The target is the ribosomal protein S18 acetylase RimI-like enzyme from Bacillales.

Target sequence: MEEVRIVNDLTDVDWEELQSLFHAVGWDRPSAEKLKIAFTSSYLVSLAYLDGKLIGCGRVISDGQFYGSIYDVIVHPLYQGNKIGKKVMDNILHKMSDIPFIHLTATHGKEGFYNKLGLRKHKTAMARYLDANKEKEYLE

Starting binder sequence: DDDDDDDDDDEDEEEARQIFREFAAKIYDAHYAQLRGGSSDDYISYLEAQRSDVYDAMDEARRRFADNPKVQRLLLERLENLLERIEDLLRRQ

Predicted structure:
């Protein structure tokens, strides 16, 4: 029986496979090299494998002391509905359990998913986008 | 409580899961190979063949799991979702 395996290091990452995961969810701009830079610079990575295939991920930027920001929580479309996002997030939140403040910005329609994990809307969050389309879509 | 149904359902559930995963793996590998420079015509033809095979698998699921409606319904729902994703991949070409 195959189970989802969570891996917290980058030793065996196929960076073009990671790029294909981003492309599969519609994020087709990052090169494999930029993804390598971003993931290698992350405080924590969470990579989900099934049958030897990279089917989900998430990463954290953090000082390891006070603050953490969660980015790029992604589940391959062909494998959605199998609780893979929850497994990635449970792994991240467990590893970050001593960090007093963890935050993320959810894409539209995903707020319920994060609410079930114990995250709630932040009353004073502030953000800036250089992309005017994203500014219009996400900022008041 | 008598939960002997769970043992028979576990075997059927595992079989159904493998059917779906085999298709999902084929589509995953094809998409990954396409992004690495594969031929669009070959990719499209492959996806179309897989779509046909998924329809055949749905017909077989209706017969194979006729006596296990819970597993049949779950597998058919997953195969329908797989068809929708194949259509999305084809549309992107």
């Amino acid at each position: 029986m195959e189970e989802v395996r969570i891996v917290n290091d980058l030793t065996d990452v196929d960076w073009e496979e990671l790029q294909s995961l981003f492309h599969a969810v519609g994020w087709d701009r990052p090169s494999a090299e930029k993804l390598k830079i971003a993931f290698t610079s992350s405080y924590l990575v969470s990579l989900a494998y099934l049958d030897g295939k990279l089917i989900g991920c998430g990463r954290v930027i953090s000082d390891g002391q006070f603050y953490g920001s969660i980015y790029d929580v992604i589940v391959h479309p062909l494998y959605q509905g199998n609780k893979i996002g929850k497994k990635v997030m449970d792994n991240i939140l467990h590893k970050m359990s001593d960090i007093p403040f963890i935050h993320l910005t959810a894409t539209h329609g995903k707020e319920g998913f994060y609410n079930k994990l114990g995250l709630r809307k932040h009353k004073t969050a502030m953000a800036r986008y250089l992309d005017a389309n994203k500014e219009k879509e996400y900022l008041e | 409580d008598d939960d002997d149904d769970d043992d028979d359902d576990d075997e059927d559930e595992e079989e159904a899961r493998q059917i779906f995963r085999e298709f999902a793996a084929k589509i995953y590998d094809a998409h990954y190979a396409q992004l690495r420079g594969g031929s669009s015509d070959d990719y499209i033809s492959y996806l179309e063949a897989q779509r046909s095979d998924v329809y055949d698998a749905m017909d077989e699921a209706r017969r194979r799991f006729a006596d296990n409606p819970k597993v049949q319904r779950l597998l058919l729902e997953r195969l329908e979702n797989l068809l929708e994703r194949i259509e999305d991949l084809l549309r992107r070409q």

All structures and outcomes here are computed predictions, and none comes from an experiment.

## Trial 1: Q18H

What does Q18H, in the binder's first helix, do to the starting design? It ranks about the same. Glutamine has no steady target contact, and histidine only grazes target M1. The starting design remains the incumbent, the best so far.

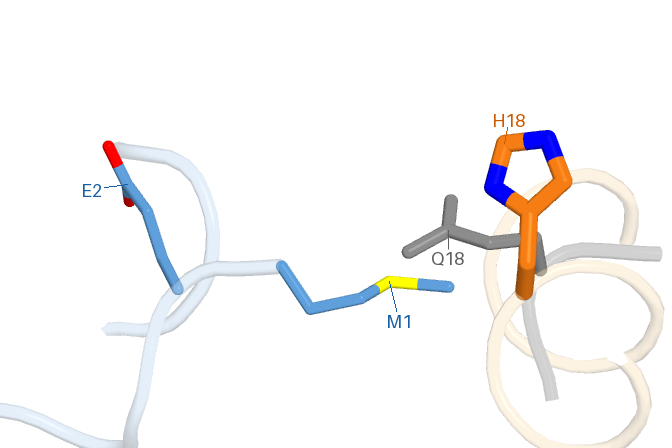
Q18H near target M1 and E2, with the old side chain gray, the new one orange and target residues blue. Throughout, dashed lines are the polar contacts of just the one model drawn; some don't hold up in repeat predictions, and the text doesn't count them.

## Trial 2: R21M/D29Y

How does R21M/D29Y, also in helix 1, fare? It ranks far worse and is dropped. Binder R21 rests against target L50, and binder D29 forms a salt bridge with target K53. With both charges removed, the binder cannot be placed reliably, and either mutation could be responsible.

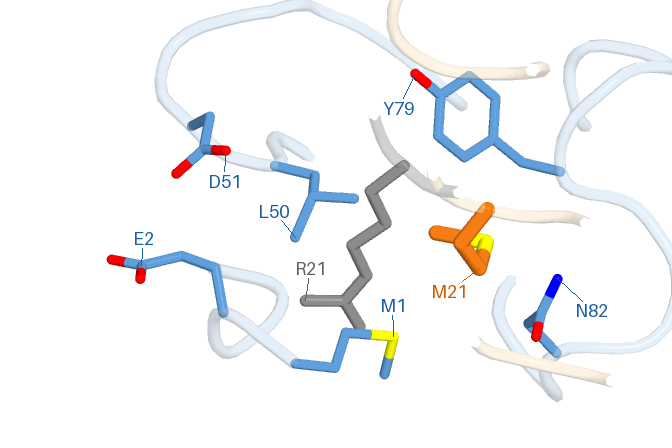
R21M with target L50, D51, Y79 and N82.

## Trial 3: Y32L

What follows from Y32L in helix 1? The modelled interface improves greatly, making this the new incumbent. Leucine gives up tyrosine's hydrogen bond to target D14 but still lies against target E16 and E17. Binder R36 gains a salt bridge with D14, so the smaller side chain may make room for a charged partner.

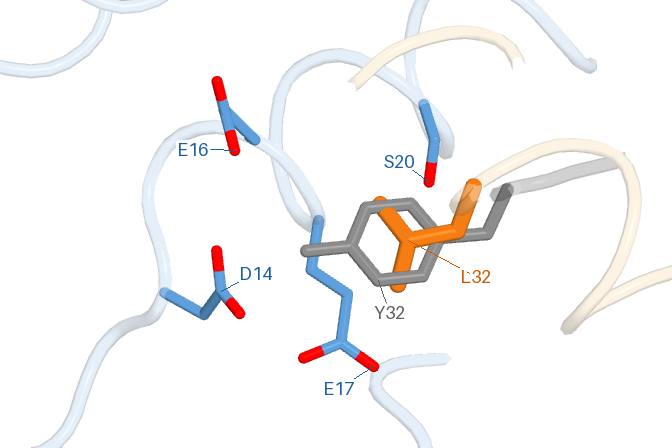
Y32L with target D14, E16, E17 and S20.

## Trial 4: R21W/Y28Q

What is the effect of R21W/Y28Q? It is computed to be highly unfavorable and is discarded. In the incumbent, R21 touches target L50 and hydrogen-bonds to target N82. Binder Y28 nestles among target E17, K53, L54 and H76, hydrogen-bonding to E17 and the L54 backbone. The mutant has no dependable pose, and this trial cannot divide the blame.

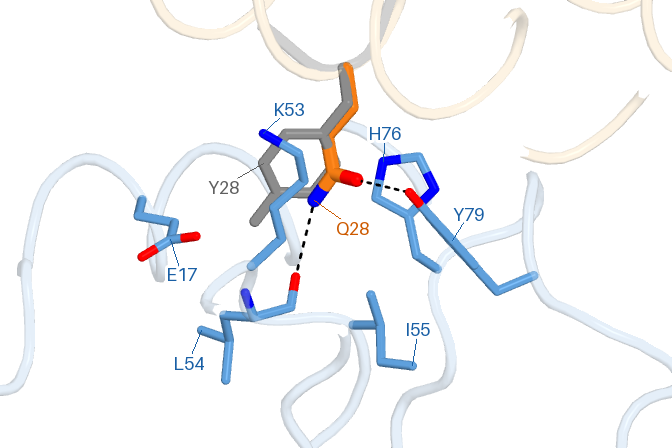
Y28Q with target E17, K53, L54 and H76.

## Trial 5: E14R/R36K

Does E14R/R36K, near opposite ends of helix 1, change the ranking? Hardly, so the incumbent stays. Binder position 14 goes from brushing target M1 to having no steady contact. K36 loses arginine's salt bridge to target E16 but still touches it and keeps the bridge to target D14, which may be enough.

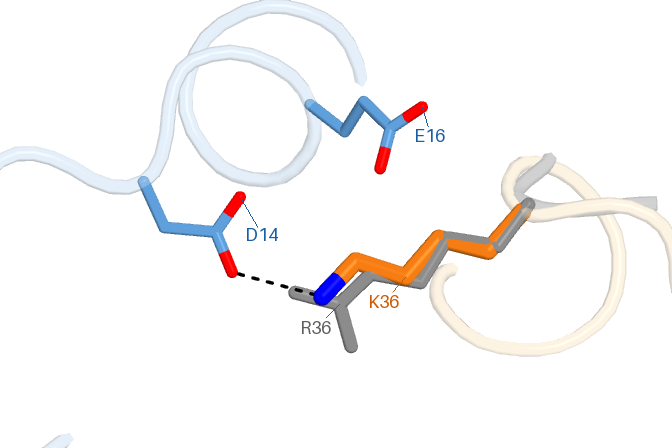
R36K with target D14 and E16.

## Trial 6: E84N

How does E84N in helix 3 compare? It ranks level with the incumbent and is not kept. Neither side chain has a steady contact with the target, which probably explains the indifference.

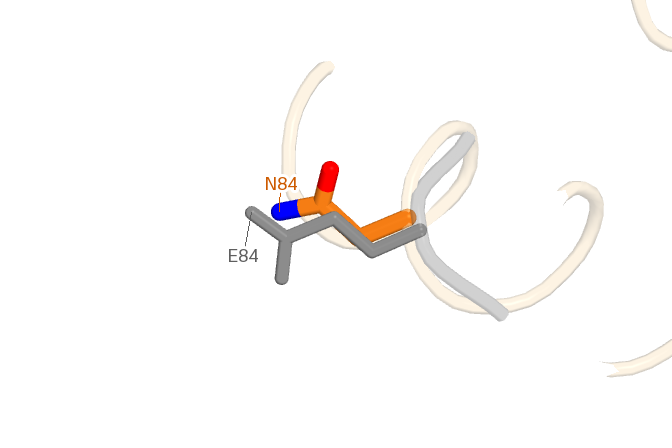
E84N, with no target residue near enough to draw.

## Trial 7: R85E

What about R85E, a charge reversal in helix 3? Predicted binding is essentially unchanged, and the incumbent stands. Arginine lies against target A24 and L78, glutamate against target P77 and L78. Binder H31 picks up target A24, while binder A24 loses target L78. Neither side chain at 85 forms a salt bridge, suggesting that its charge matters little.

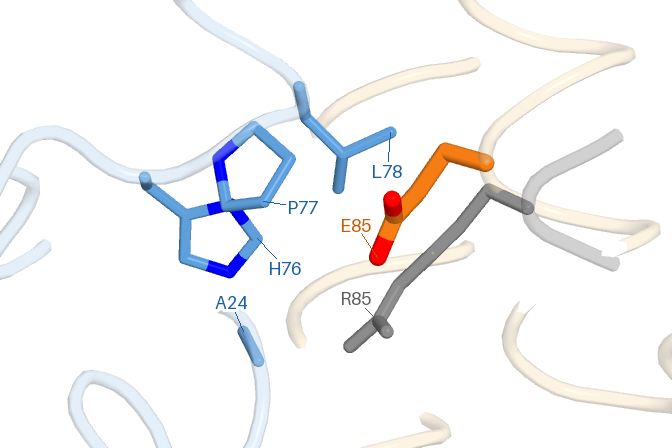
R85E with target A24, P77 and L78.

## Trial 8: R36H

Where does R36H rank? Far worse than the incumbent, which stays. Histidine still touches target E16, but the salt bridges to target D14 and E16 vanish, and binder L32 loses contact with E16. Short and mostly uncharged, histidine probably cannot serve this acidic patch as arginine and lysine do.

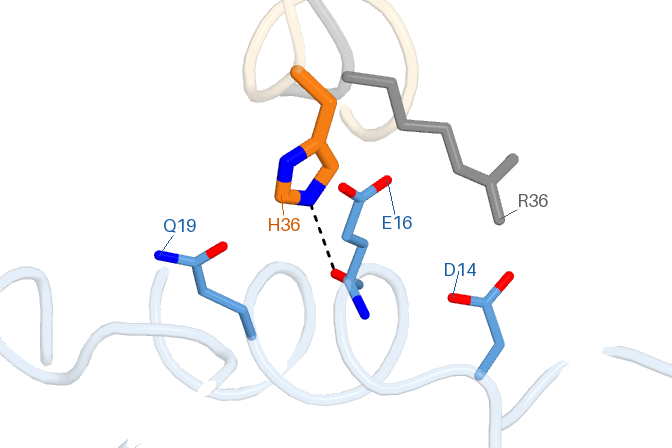
R36H with target D14, E16 and Q19.

## Trial 9: F20L/R36Y

How does helix 1 respond to F20L/R36Y? The design ranks far worse and is set aside. Binder F20 had leaned on target L78, and R36 had paired with target D14 and E16, but now no credible pose emerges. Losing the positive charge would fit trial 8, though F20L may contribute too.

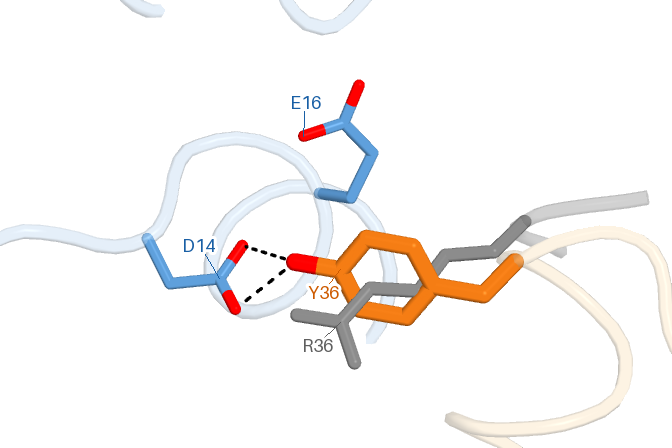
R36Y with target D14 and E16.

## Trial 10: Y28D

What does Y28D do? It is predicted to weaken binding severely and is not adopted. The binder's placement becomes uncertain without the ring that fits among target E17, K53, L54 and H76. Aspartate, like glutamine in trial 4, probably cannot fill that space or reproduce tyrosine's hydrogen bonds, and its charge may also repel E17.

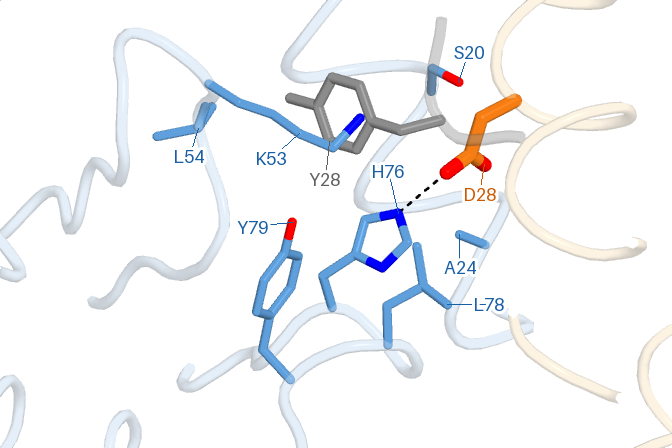
Y28D with target K53, L54, H76 and Y79.

## Trial 11: F20W/L82V

What comes of F20W/L82V, in helices 1 and 3? The design is predicted to bind more tightly and becomes the incumbent. Where phenylalanine only touched target L78, tryptophan hydrogen-bonds to its backbone and meets target Y79. V82 keeps leucine's contact with L78. Binder R78 gains a hydrogen bond to target N82, while binder R17 and A24 lose target M1 and L78, respectively. Tryptophan's ring NH is a plausible source of the gain, but neither mutation is tested alone.

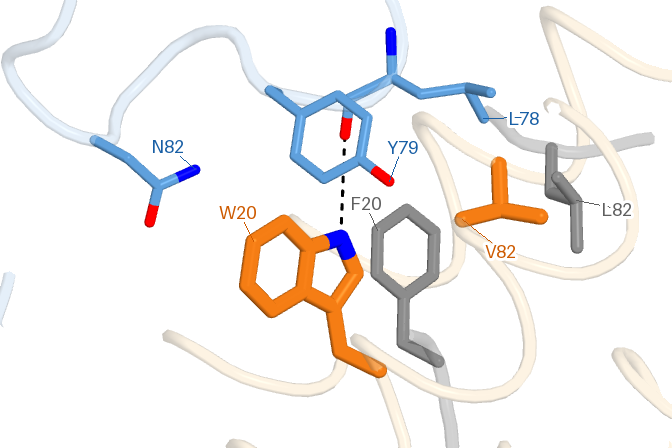
F20W/L82V with target L78, Y79 and N82.

## Trial 12: H31N

How does H31N in helix 1 turn out? It ranks far worse, leaving the incumbent in place. Histidine sits against target S20, whereas asparagine yields no trustworthy pose. The ring's shape may matter, but that modest contact does not explain so large a loss.

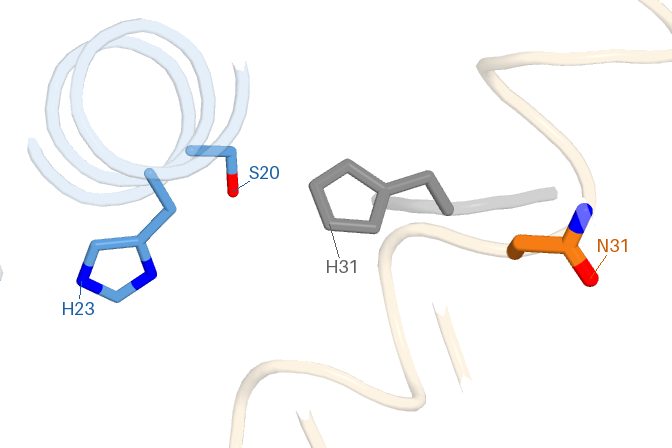
H31N with target S20 and H23.

## Trial 13: I27W

What happens with I27W in helix 1? The modelled interface deteriorates sharply, and the mutation is dropped. Tryptophan keeps isoleucine's contact with target L78 and adds target H76, but the binder shifts. Binder W20 trades target Y79 for L78, binder H31 leaves target S20, and binder R78 loses its bond to target N82. New contacts form elsewhere, yet the ring seems too bulky to preserve the fit.

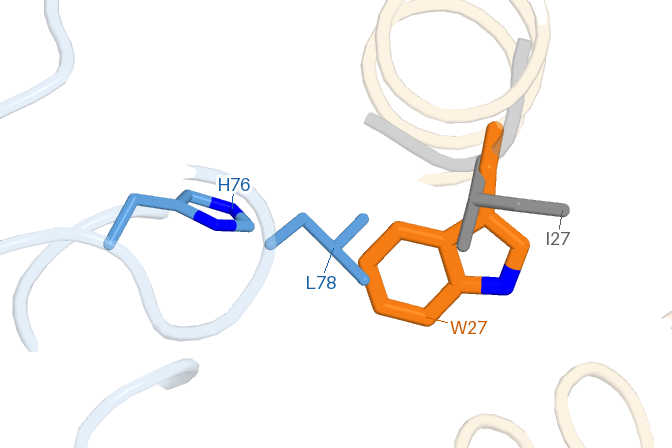
I27W with target H76 and L78.

## Trial 14: A24I/H31L

How does A24I/H31L compare with the incumbent? It ranks far worse and is discarded. Isoleucine adds target L78 to alanine's contact with target Y79, while leucine only skims target S20, H76 and L78. Binder W20 loses its hydrogen bond to the L78 backbone, and binder V82 also leaves L78. Crowding at 24 or the missing histidine could be the cause.

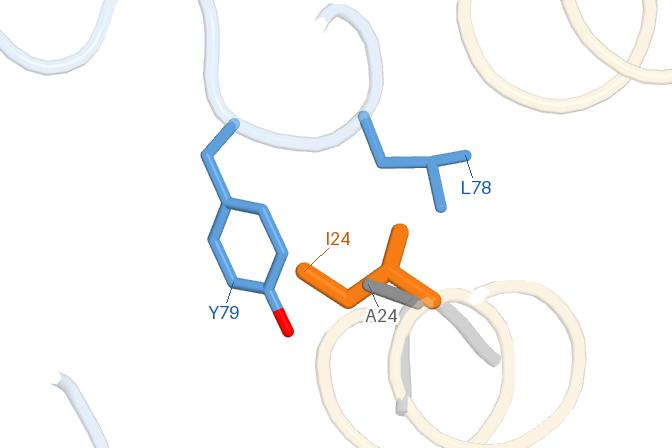
A24I with target L78 and Y79.

## Trial 15: R78N

What does R78N in helix 3 bring? It is predicted to strengthen binding and is carried forward. Asparagine preserves the hydrogen bond to target N82. Binder A25 now meets target K53, and binder N81 hydrogen-bonds to the backbone of target Q80. The shorter side chain may let the helices settle more snugly.

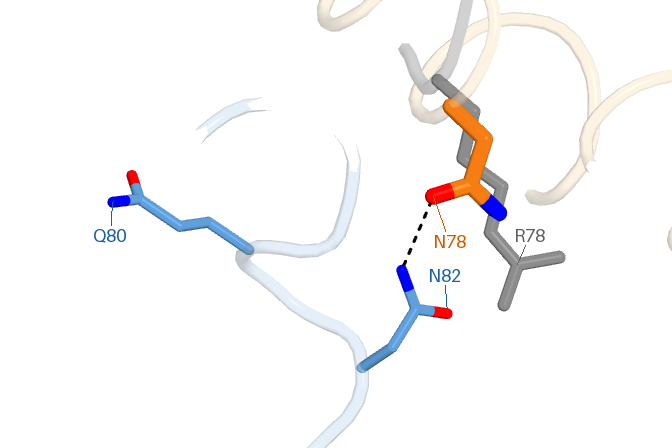
R78N with target Q80 and N82.

## Trial 16: R21W

How does R21W fare alone? It is computed to be strongly unfavorable, so the incumbent holds. Tryptophan still touches target L50 but forfeits the salt bridge arginine now makes with target D51. Binder W20 loses its backbone bond to target L78 and its contacts with target Y79 and N82, despite small gains elsewhere. Every design replacing R21 has ranked far worse, suggesting that hydrophobic contact cannot substitute for its long, charged side chain.

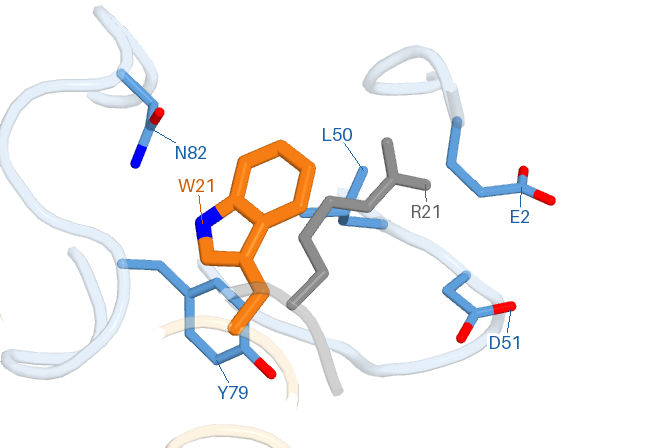
R21W with target L50, D51, Y79 and N82.

## Trial 17: A25G/S52Q

Does A25G/S52Q, in helices 1 and 2, make a difference? The ranking scarcely moves, and neither mutation is kept. Alanine rests on target K53, while glycine only brushes K53 and target Y79. Binder position 52 has no steady contact either way. Alanine's contact apparently adds little.

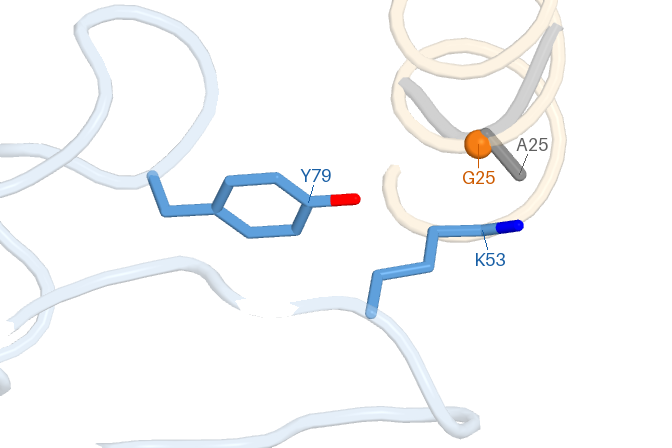
A25G with target K53 and Y79.

## Trial 18: R36K

What does R36K do by itself? It ranks on a par with the incumbent, which is retained. As in trial 5, lysine keeps the salt bridge to target D14 and touches target E16 without bridging to it. A positive charge that reaches D14 appears sufficient.

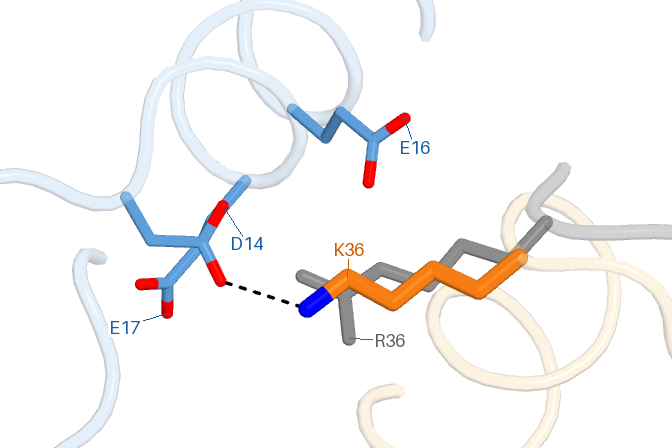
R36K with target D14, E16 and E17.

## What the target wants

The best design carries F20W/Y32L/R78N/L82V, ranks far better than the start and has a confidently predicted interface.

Final binder sequence: DDDDDDDDDDEDEEEARQIWREFAAKIYDAHLAQLRGGSSDDYISYLEAQRSDVYDAMDEARRRFADNPKVQRLLLENLENVLERIEDLLRRQ

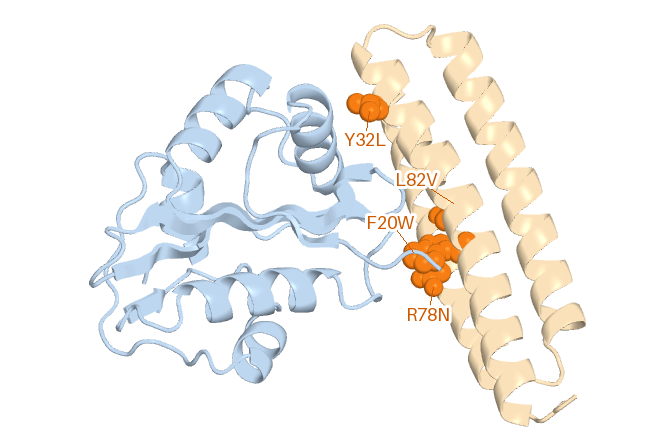
The final complex, target pale blue and binder pale orange, with side chains that differ from the start as orange spheres.

The predictions favor an interface carried by binder helix 1. They call for tyrosine at 28, among target E17, K53, L54 and H76, and arginine at 21, by target L50 and D51. Position 36 needs arginine or lysine to reach target D14, with leucine preferred over tyrosine at neighboring 32. Histidine is best kept at 31, for unclear reasons. Binder D29 pairs with target K53, although its importance is never isolated.

Around the target loop from L78 to N82, the predictions favor binder W20 together with V82, and a short hydrogen-bonding asparagine at binder position 78. Binder positions 14, 18, 25, 52, 84 and 85 tolerate the changes tried. The changes to avoid are removing the positive charge at 21 or 36, replacing the ring at 28 or 31, and adding bulk at 27 or possibly 24, where extra contacts accompany a poorer predicted fit.